# Mutating a minibinder against a Peribacillus L,D-transpeptidase family protein

## The starting design

The starting design is a 66-residue minibinder that lies along the edge of a β-sheet in its target, an L,D-transpeptidase family protein from Peribacillus.

Target sequence: MSGVVGKKGFTNQKTEGDGKTPIGMYAFGTAFGKTKKLDSITWPYKETTKNDFWVDDPSSKDYNKWVHYKGNPNKKWKSYEVMNHPLYRYGAVISYNMDPVIKGKGSAIFLHVWRGRGTSTAGCAATTEKNVVRILSWLDPAQNPQIVLSSKTSLKNL

Starting binder sequence: RLVIIYLPGLGGLKIMAIPPNPEDDDDDEEVIYIFRGKKKVKKKDLKKILKKIEKGDYEAEEVDVD

Modelled complex:
């Protein structure tokens, strides 16, 4: 299946805002979407609301975390993703920089729906809605699903 | 940037790289692999899986990953 990654390509040295996709092998975090979980999905899933945010403010203790927050996010964080977004109508967290979280090393790395063929991301992996749903339905909690993000050259050194 | 995302059958972790935009370069292809199996794939096992792919297995097969 076809997909897109960060507009600046892959990196071994990701930083917040660099437009690059982090090279590595990762687990999946929670899946998510704007609708009720499809019956084909057995992976952990969160239906997003207008109160669901992913914090990409490196100065926050909440950096690189999903936060459900009923207050005004502009008063709490300098920067954040709204999870109830058309591109996040289906997706999953890629567990980059999450155990432990290192401030400024990059955040909010998802598999999500692309804007269109050939339209790069700011660092996420993205593909068609159909393909995102196929991947999410393929994630089996009993089967240790993992994702490798790499250039061909870096792949030899993983 | 365009990449291949390969979602194989059980244990069949075949990845097909789509060449980057020809205008950009002839260098380093960008790929995504998605694995699953009864055992977690370790970095030491990744070379073994990639060698199977390089031998020209074009179809995903359901196999356990060691």
């Amino acid at each position: 299946m076809s997909g897109v990654v960060g507009k600046k390509g892959f990196t071994n040295q990701k930083t917040e805002g660099d437009g690059k996709t982090p090279i590595g092998m990762y687990a999946f975090g929670t899946a998510f979407g704007k609708t009720k979980k499809l019956d084909s999905i057995t992976w952990p899933y969160k239906e997003t609301t207008k109160n669901d945010f992913w914090v990409d403010d490196p100065s926050s203790k909440d950096y690189n975390k999903w936060v459900h927050y009923k207050g005004n996010p502009n008063k709490k964080w300098k920067s954040y993703e709204v999870m109830n977004h058309p591109l996040y109508r289906y997706g999953a967290v890629i567990s980059y920089n999450m155990d432990p979280v290192i401030k400024g090393k990059g955040s909010a790395i998802f598999l999500h729906v692309w804007r269109g063929r050939g339209t790069s991301t700011a660092g996420c992996a993205a593909t068609t809605e159909k393909n995102v749903v196929r991947i999410l339905s393929w994630l089996d909690p009993a089967q240790n699903p993992q994702i490798v993000l790499s250039s061909k050259t870096s792949l030899k050194n993983l | 940037r365009l990449v291949i995302i390969y979602l194989p059958g059980l244990g069949g972790l075949k990845i097909m790289a789509i060449p980057p935009n020809p205008e950009d370069d002839d260098d380093d292809e960008e790929v995504i692999y998605i694995f699953r199996g009864k055992k977690k794939v370790k970095k030491k096992d990744l070379k073994k899986i990639l060698k199977k792919i390089e031998k020209g297995d074009y179809e995903a097969e359901e196999v356990d990953v060691d």

The binder's third strand pairs with target residues Q146 to S150, placing binder I32 and I34 on a hydrophobic patch around target I147 and W138. Its first strand pairs with the target's N-terminus, while its helix rests against target L155 and L158.

All structures and binding outcomes here are predicted, and none has been measured experimentally. Each trial mutates the template, the best design so far, and its mutations are kept only if the variant becomes the new template.

## Trial 1: D28S and V31W

Binder loop residue D28 hydrogen-bonds to target S151, K152 and T153, and strand residue V31 pairs with target S150. Relative to the template, the variant is predicted to bind about the same. S28 lets go of the target, while W31 keeps the pairing and reaches target K152. The pose shifts, moving the binder's N-terminal segment from target G3 and S120 toward N131 and R134. Gains and losses may cancel.

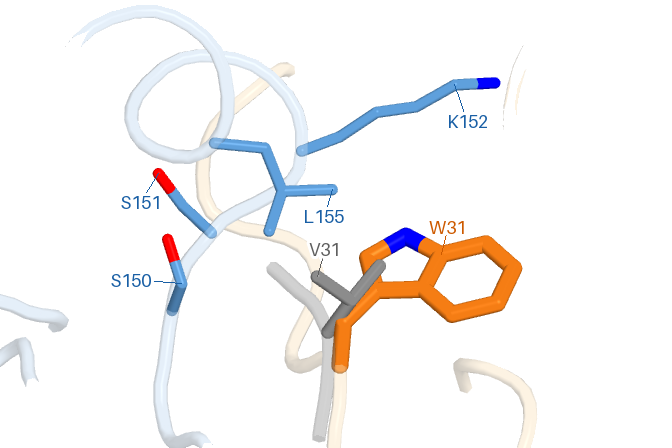
Binder V31W near target S150, K152 and L155, with the old side chain gray, the new one orange and target residues blue. Throughout, dashed lines are the polar contacts of just the one model drawn; the description keeps to bonds found in a majority of the models.

## Trial 2: Y33D and K39D

Binder Y33 pairs with target V148 and lies against V148 and L155, whereas loop residue K39 only grazes target N144. Under these mutations, predicted affinity moves sharply downward, and no reliable pose emerges. Y33D is the likelier cause, since aspartate forms strands poorly and brings charge to a nonpolar surface.

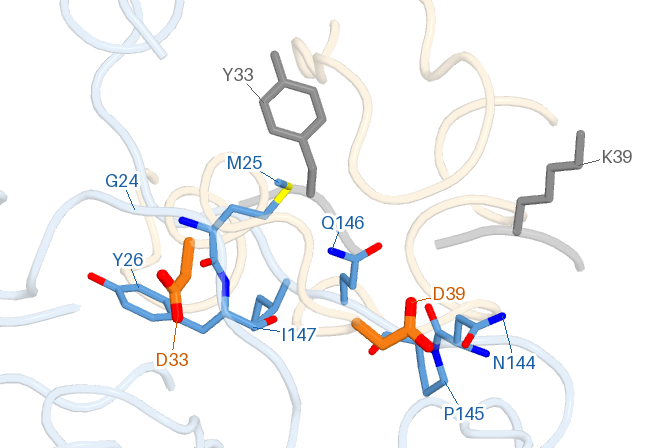
Binder Y33D and K39D, overlaid on the template's pose, near target M25, N144 and Q146.

## Trial 3: L2E, I18V and Y33N

Binder L2 brushes target G3, V4, R117 and G118, I18 touches target S2, and Y33 covers target V148 and L155. Where these mutations are made, predicted affinity slips, and the binder's placement becomes uncertain. Asparagine shares aspartate's poor strand propensity, which again suggests position 33, although either loop mutation could contribute.

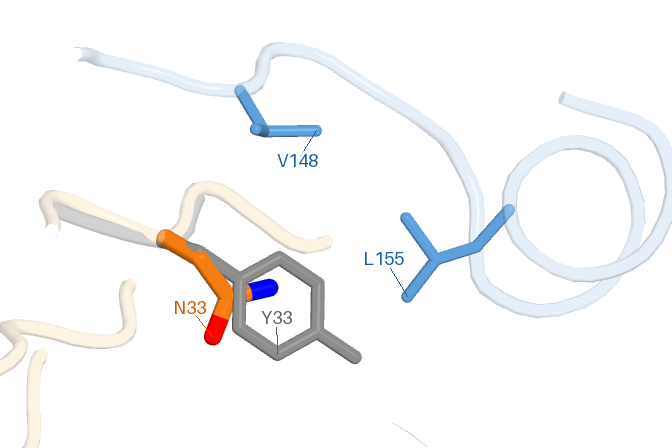
Binder Y33N beside target V148 and L155.

## Trial 4: L7M and L50P

Binder loop residue L7 rests on target M1, I135 and W138, and helix residue L50 on target L155. I would call this pair neutral for predicted binding. M7, similarly hydrophobic, keeps the same partners, and P50 touches target K152 as well as L155. Proline usually disrupts helices, but the modelled interface tolerates it.

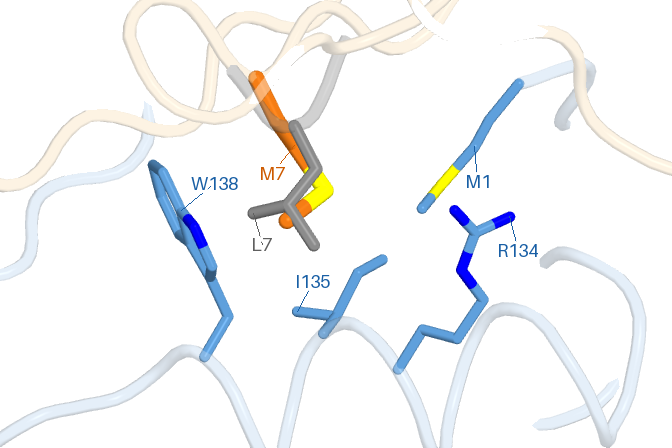
Binder L7M among target M1, I135 and W138.

## Trial 5: L13A, I32A and I34Q

Binder L13 has no lasting target contact, while I32 sits on target I147 and L149, and I34 on target F28, I135, W138 and I147. For this variant, predicted affinity declines steeply, with no dependable pose. Shortening one isoleucine and making the other polar probably strips the interface of its hydrophobic center.

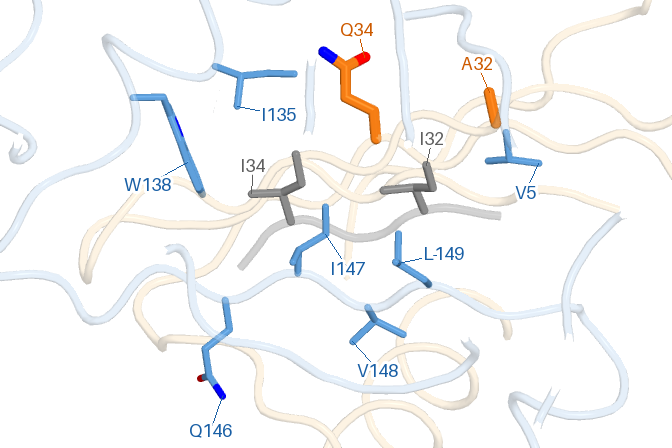
Binder I32A and I34Q, overlaid on the template's pose, near target W138, I147 and L149.

## Trial 6: D28N and R36K

Binder D28 bonds to target S151, K152 and T153. At the end of the third strand, R36 hydrogen-bonds to the target W138 backbone and touches W138, Q143 and P145. If the binder takes on both mutations, its predicted engagement is greatly enhanced, and this variant becomes the template.

N28 releases the target, and K36 keeps all of arginine's partners but P145. The pose shifts: binder R1 and V3 leave target S120 and G3, L2 settles on target N131 and R134, and K14 meets target W138. This seating may help, but trial 1 shifts similarly without benefit, so the contacts do not fully explain the gain.

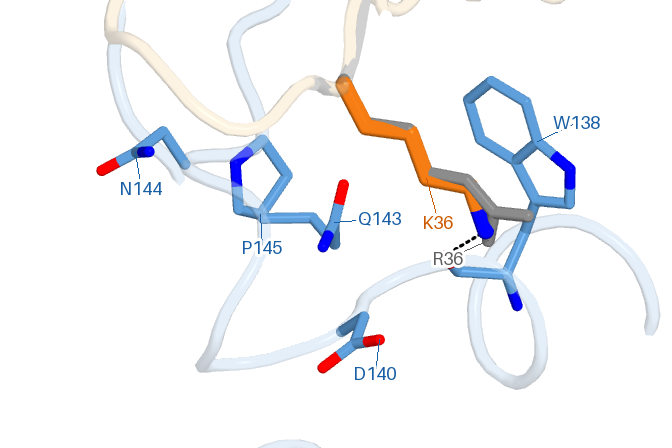
Binder R36K near target W138, Q143 and P145.

## Trial 7: F35L, K40P and K47R

Binder F35 pairs with target Q146 and touches target M25 and V148. Loop residue K40 meets target N144, and helix residue K47 grazes target K156. Relative to the template, the variant is predicted to bind better, and it becomes the new template.

L35 keeps Q146 and V148, P40 stays on N144, and R47 gains a hydrogen bond to the K156 backbone. Binder L46 also reaches target V148. Arginine may anchor the helix and proline may stiffen the loop, but their contributions cannot be separated from leucine's.

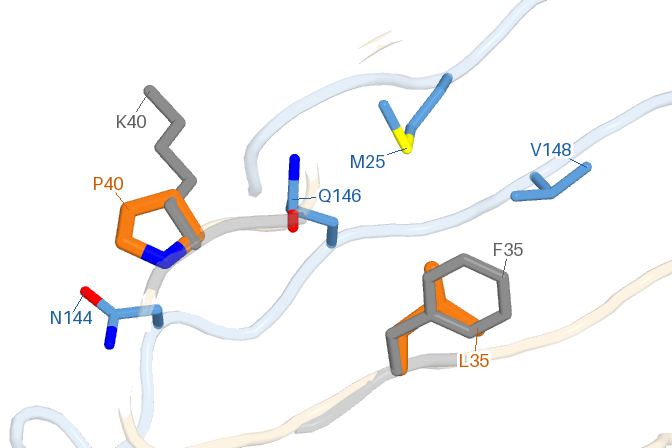
Binder F35L and K40P near target M25, N144, Q146 and V148.

## Trial 8: E30L and D64E

Binder E30 opens the third strand against target V5 and F10, and the backbone of binder D64 hydrogen-bonds to target R134. Under these mutations, predicted affinity moves far downward. L30 adds contact with target S151, but E64 merely skims R134, and binder L2 and I18 both leave target I135. These losses plausibly outweigh the added packing.

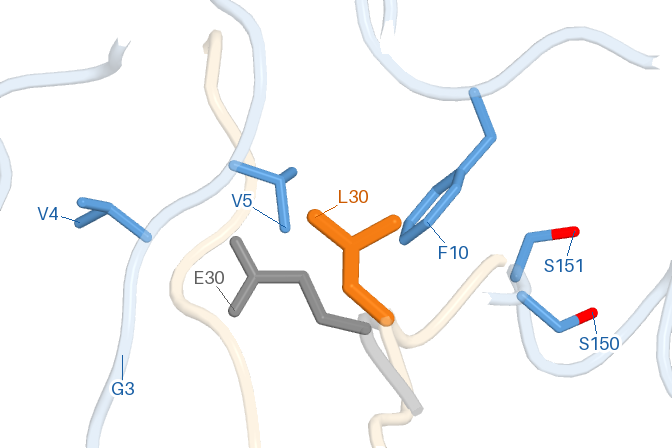
Binder E30L near target V5, F10 and S151.

## Trial 9: L2F, P19E and K36R

Binder L2 now rests on target helix residues N131, R134 and I135. Binder P19 skims target S2 and G3, and K36 holds target W138 and Q143. Where these mutations are made, predicted affinity slips. F2 trades I135 for target M1, E19 forms a backbone bond with M1, and R36 keeps lysine's contacts. Binder M16 also leaves target I135, so poorer coverage of that residue may be responsible.

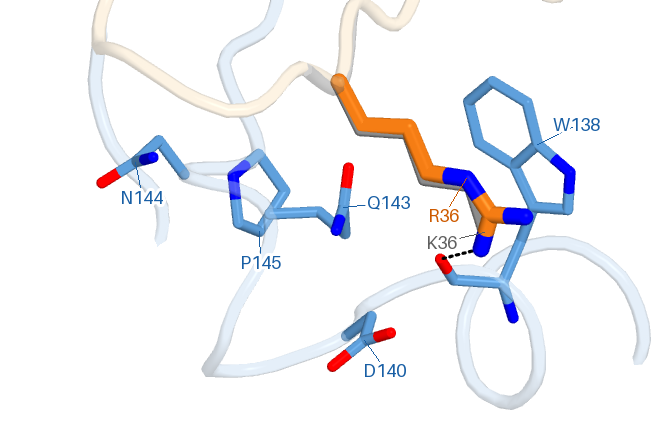
Binder K36R near target W138 and Q143.

## Trial 10: L2F and Y58V

Binder L2 touches target N131, R134 and I135, whereas loop residue Y58 has no stable target partner. I would call this pair a loser for predicted binding. F2 retains only R134, V58 makes no lasting contact, and binder V63 loses target R134. The rigid ring seems to fit this helix less well than leucine, though Y58V could affect the binder's fold.

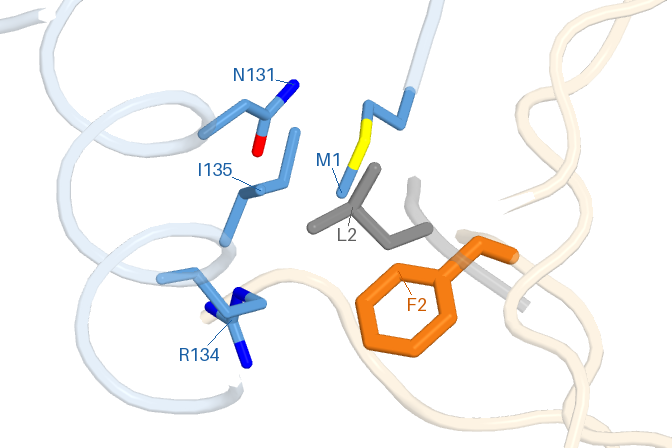
Binder L2F beside target N131, R134 and I135.

## Trial 11: E30R and I32R

Binder E30 lies on target V5 and F10, and I32 on target I147 and L149. For the double arginine variant, predicted affinity declines severely, and no convincing pose remains. Burying a long, charged side chain at position 32 is probably costly, and the charge reversal at 30 may add to that cost.

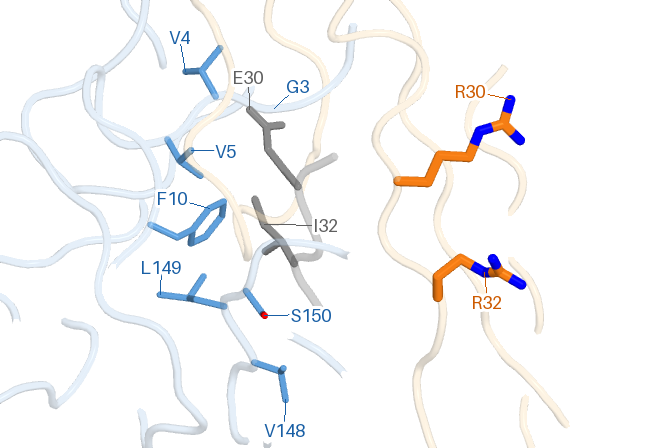
Binder E30R and I32R, overlaid on the template's pose, near target V5, F10 and L149.

## Trial 12: L2F, V31I and I34V

Binder L2 meets the target helix at N131, R134 and I135. V31 pairs with target S150 and touches K152 and L155, and I34 fills the patch beside target W138. If the binder takes on these mutations, its engagement is expected to be impaired. I31 keeps the pairing but loses K152, F2 again holds only R134, and the shorter V34 misses I135. All three L2F variants lose contact between position 2 and target I135, suggesting a shared cause.

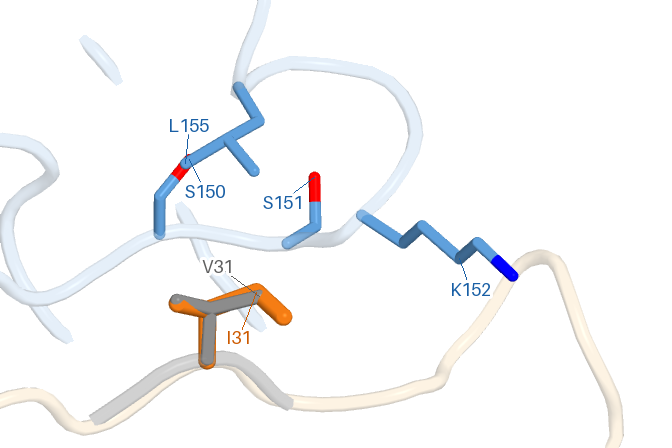
Binder V31I near target S150, K152 and L155.

## Trial 13: I15A, N21Y and R47K

Binder strand residue I15 grazes target W138, loop residue N21 touches target M1, and R47 bonds to the target K156 backbone. Relative to the template, the variant is predicted to bind much worse. None of the new residues holds the target. The pose shifts too, with binder L2 leaving the target helix and R1 returning to target V5, G9 and S120. Losing the seating gained in trial 6 may explain much of the drop.

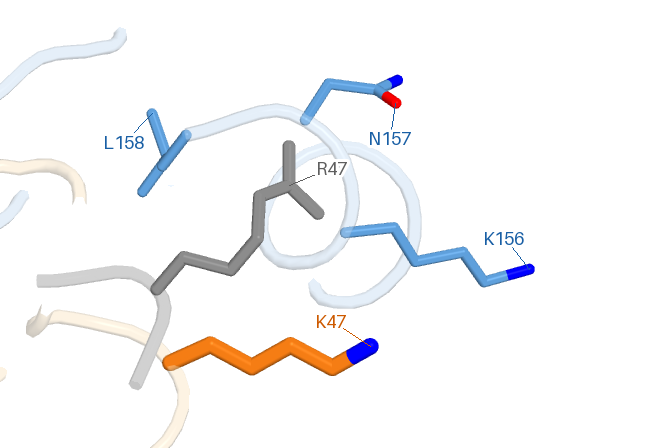
Binder R47K near target K156 and L158.

## Trial 14: M16I and E30L

Binder M16, on the second strand, covers target I135 and W138, and E30 touches target V5 and F10. Under these mutations, predicted affinity moves strongly downward. I16 keeps only W138, L30 keeps only F10, and binder L2 loses target I135. The branched isoleucine may lack methionine's reach, but E30L, shared with trial 8, is also suspect.

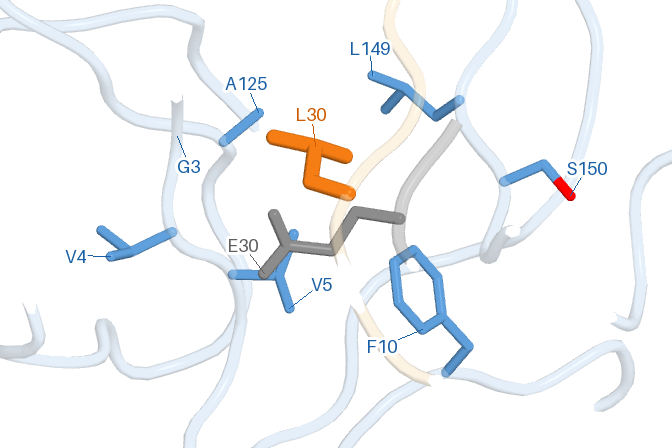
Binder E30L near target V5 and F10.

## Trial 15: V31Q, P40L and L46M

Binder V31 meets target S150, K152 and L155, P40 touches target N144, and helix residue L46 nestles among target M25, V148 and L158. Where these mutations are made, predicted affinity falls a long way, and the binder cannot be placed reliably. Glutamine may weaken the strand while the other mutations loosen the loop and helix, but no single cause is established.

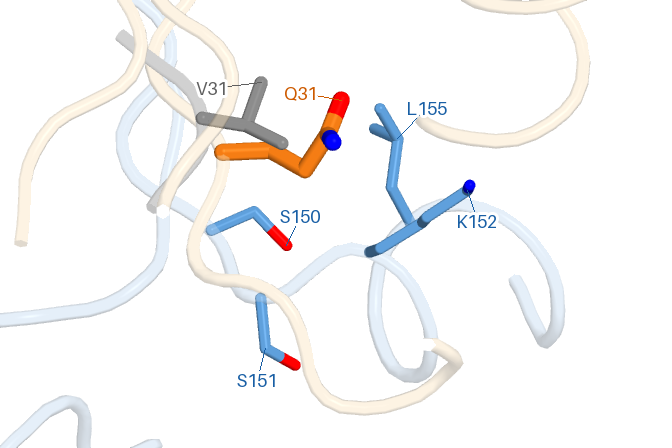
Binder V31Q beside target S150, K152 and L155.

## Trial 16: I4K and E30T

Binder I4, on the first strand, brushes target W138, and E30 contacts target V5 and F10. I would call this pair neutral for predicted binding. K4 approaches the like-charged target R134, T30 keeps only F10, and binder R47 gains a bond to the target L158 backbone. Position 30 apparently needs no negative charge, and threonine may suit it by being polar and favoring strands.

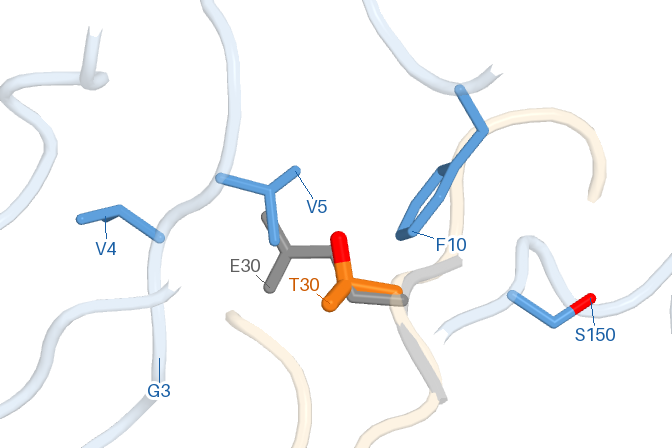
Binder E30T near target V5 and F10.

## Trial 17: V31W and I32L

Binder V31 pairs with target S150 and touches K152 and L155, while I32 covers target I147 and L149. For this variant, predicted affinity declines markedly. W31 retains only K152 and L32 only I147, and the backbone bonds from binder positions 29 and 31 to target K152 and S150 disappear, suggesting a fraying strand. V31W is tolerated in trial 1, which points to I32L, although the template differs.

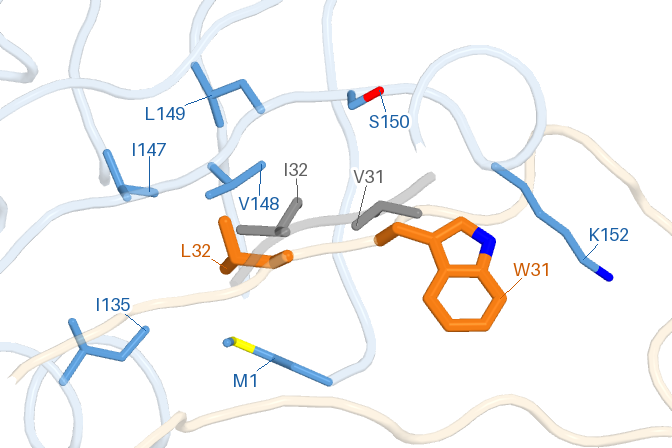
Binder V31W and I32L near target I147, L149, S150 and K152.

## The final design and what the target favors

The best design is the trial 7 variant, carrying D28N, F35L, R36K, K40P and K47R. It is predicted to bind far better than the starting design, with a confidently modelled interface.

Final binder sequence: RLVIIYLPGLGGLKIMAIPPNPEDDDDNEEVIYILKGKKPVKKKDLRKILKKIEKGDYEAEEVDVD

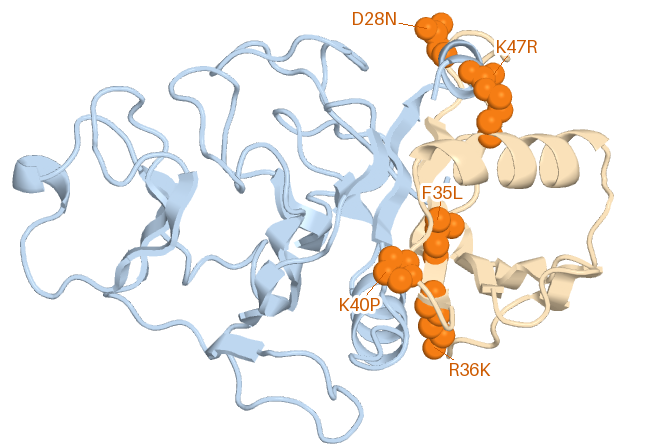
The final complex, with the target pale blue, the binder pale orange and side chains that differ from the start as orange spheres.

Since every trial combines mutations, preferences at single positions are inferences. The predictions chiefly favor an intact strand, binder positions 29 to 37, paired with the target between Q143 and K152. It does best with strand-forming residues: valine at 31, tyrosine at 33, and isoleucines at 32 and 34 over target F28, I135, W138, I147 and L149. Position 30 accommodates glutamate or threonine.

Around that strand, the predictions favor leucine at 2 and methionine at 16, which join I18 in covering target I135. Lysine at 36 bonds to the target W138 backbone, and the accompanying N28 needs no target contact. On the other side, binder L35, L46 and L50 cover target V148, L155 and L158, with P40 on target N144 and R47 reaching the target K156 backbone.

The predictions argue against aspartate or asparagine at 33, small, polar or charged residues at 32 and 34, phenylalanine at 2 and leucine at 30. Even leucine at 32 is suspect, so the target appears to select for side-chain shape as well as hydrophobicity.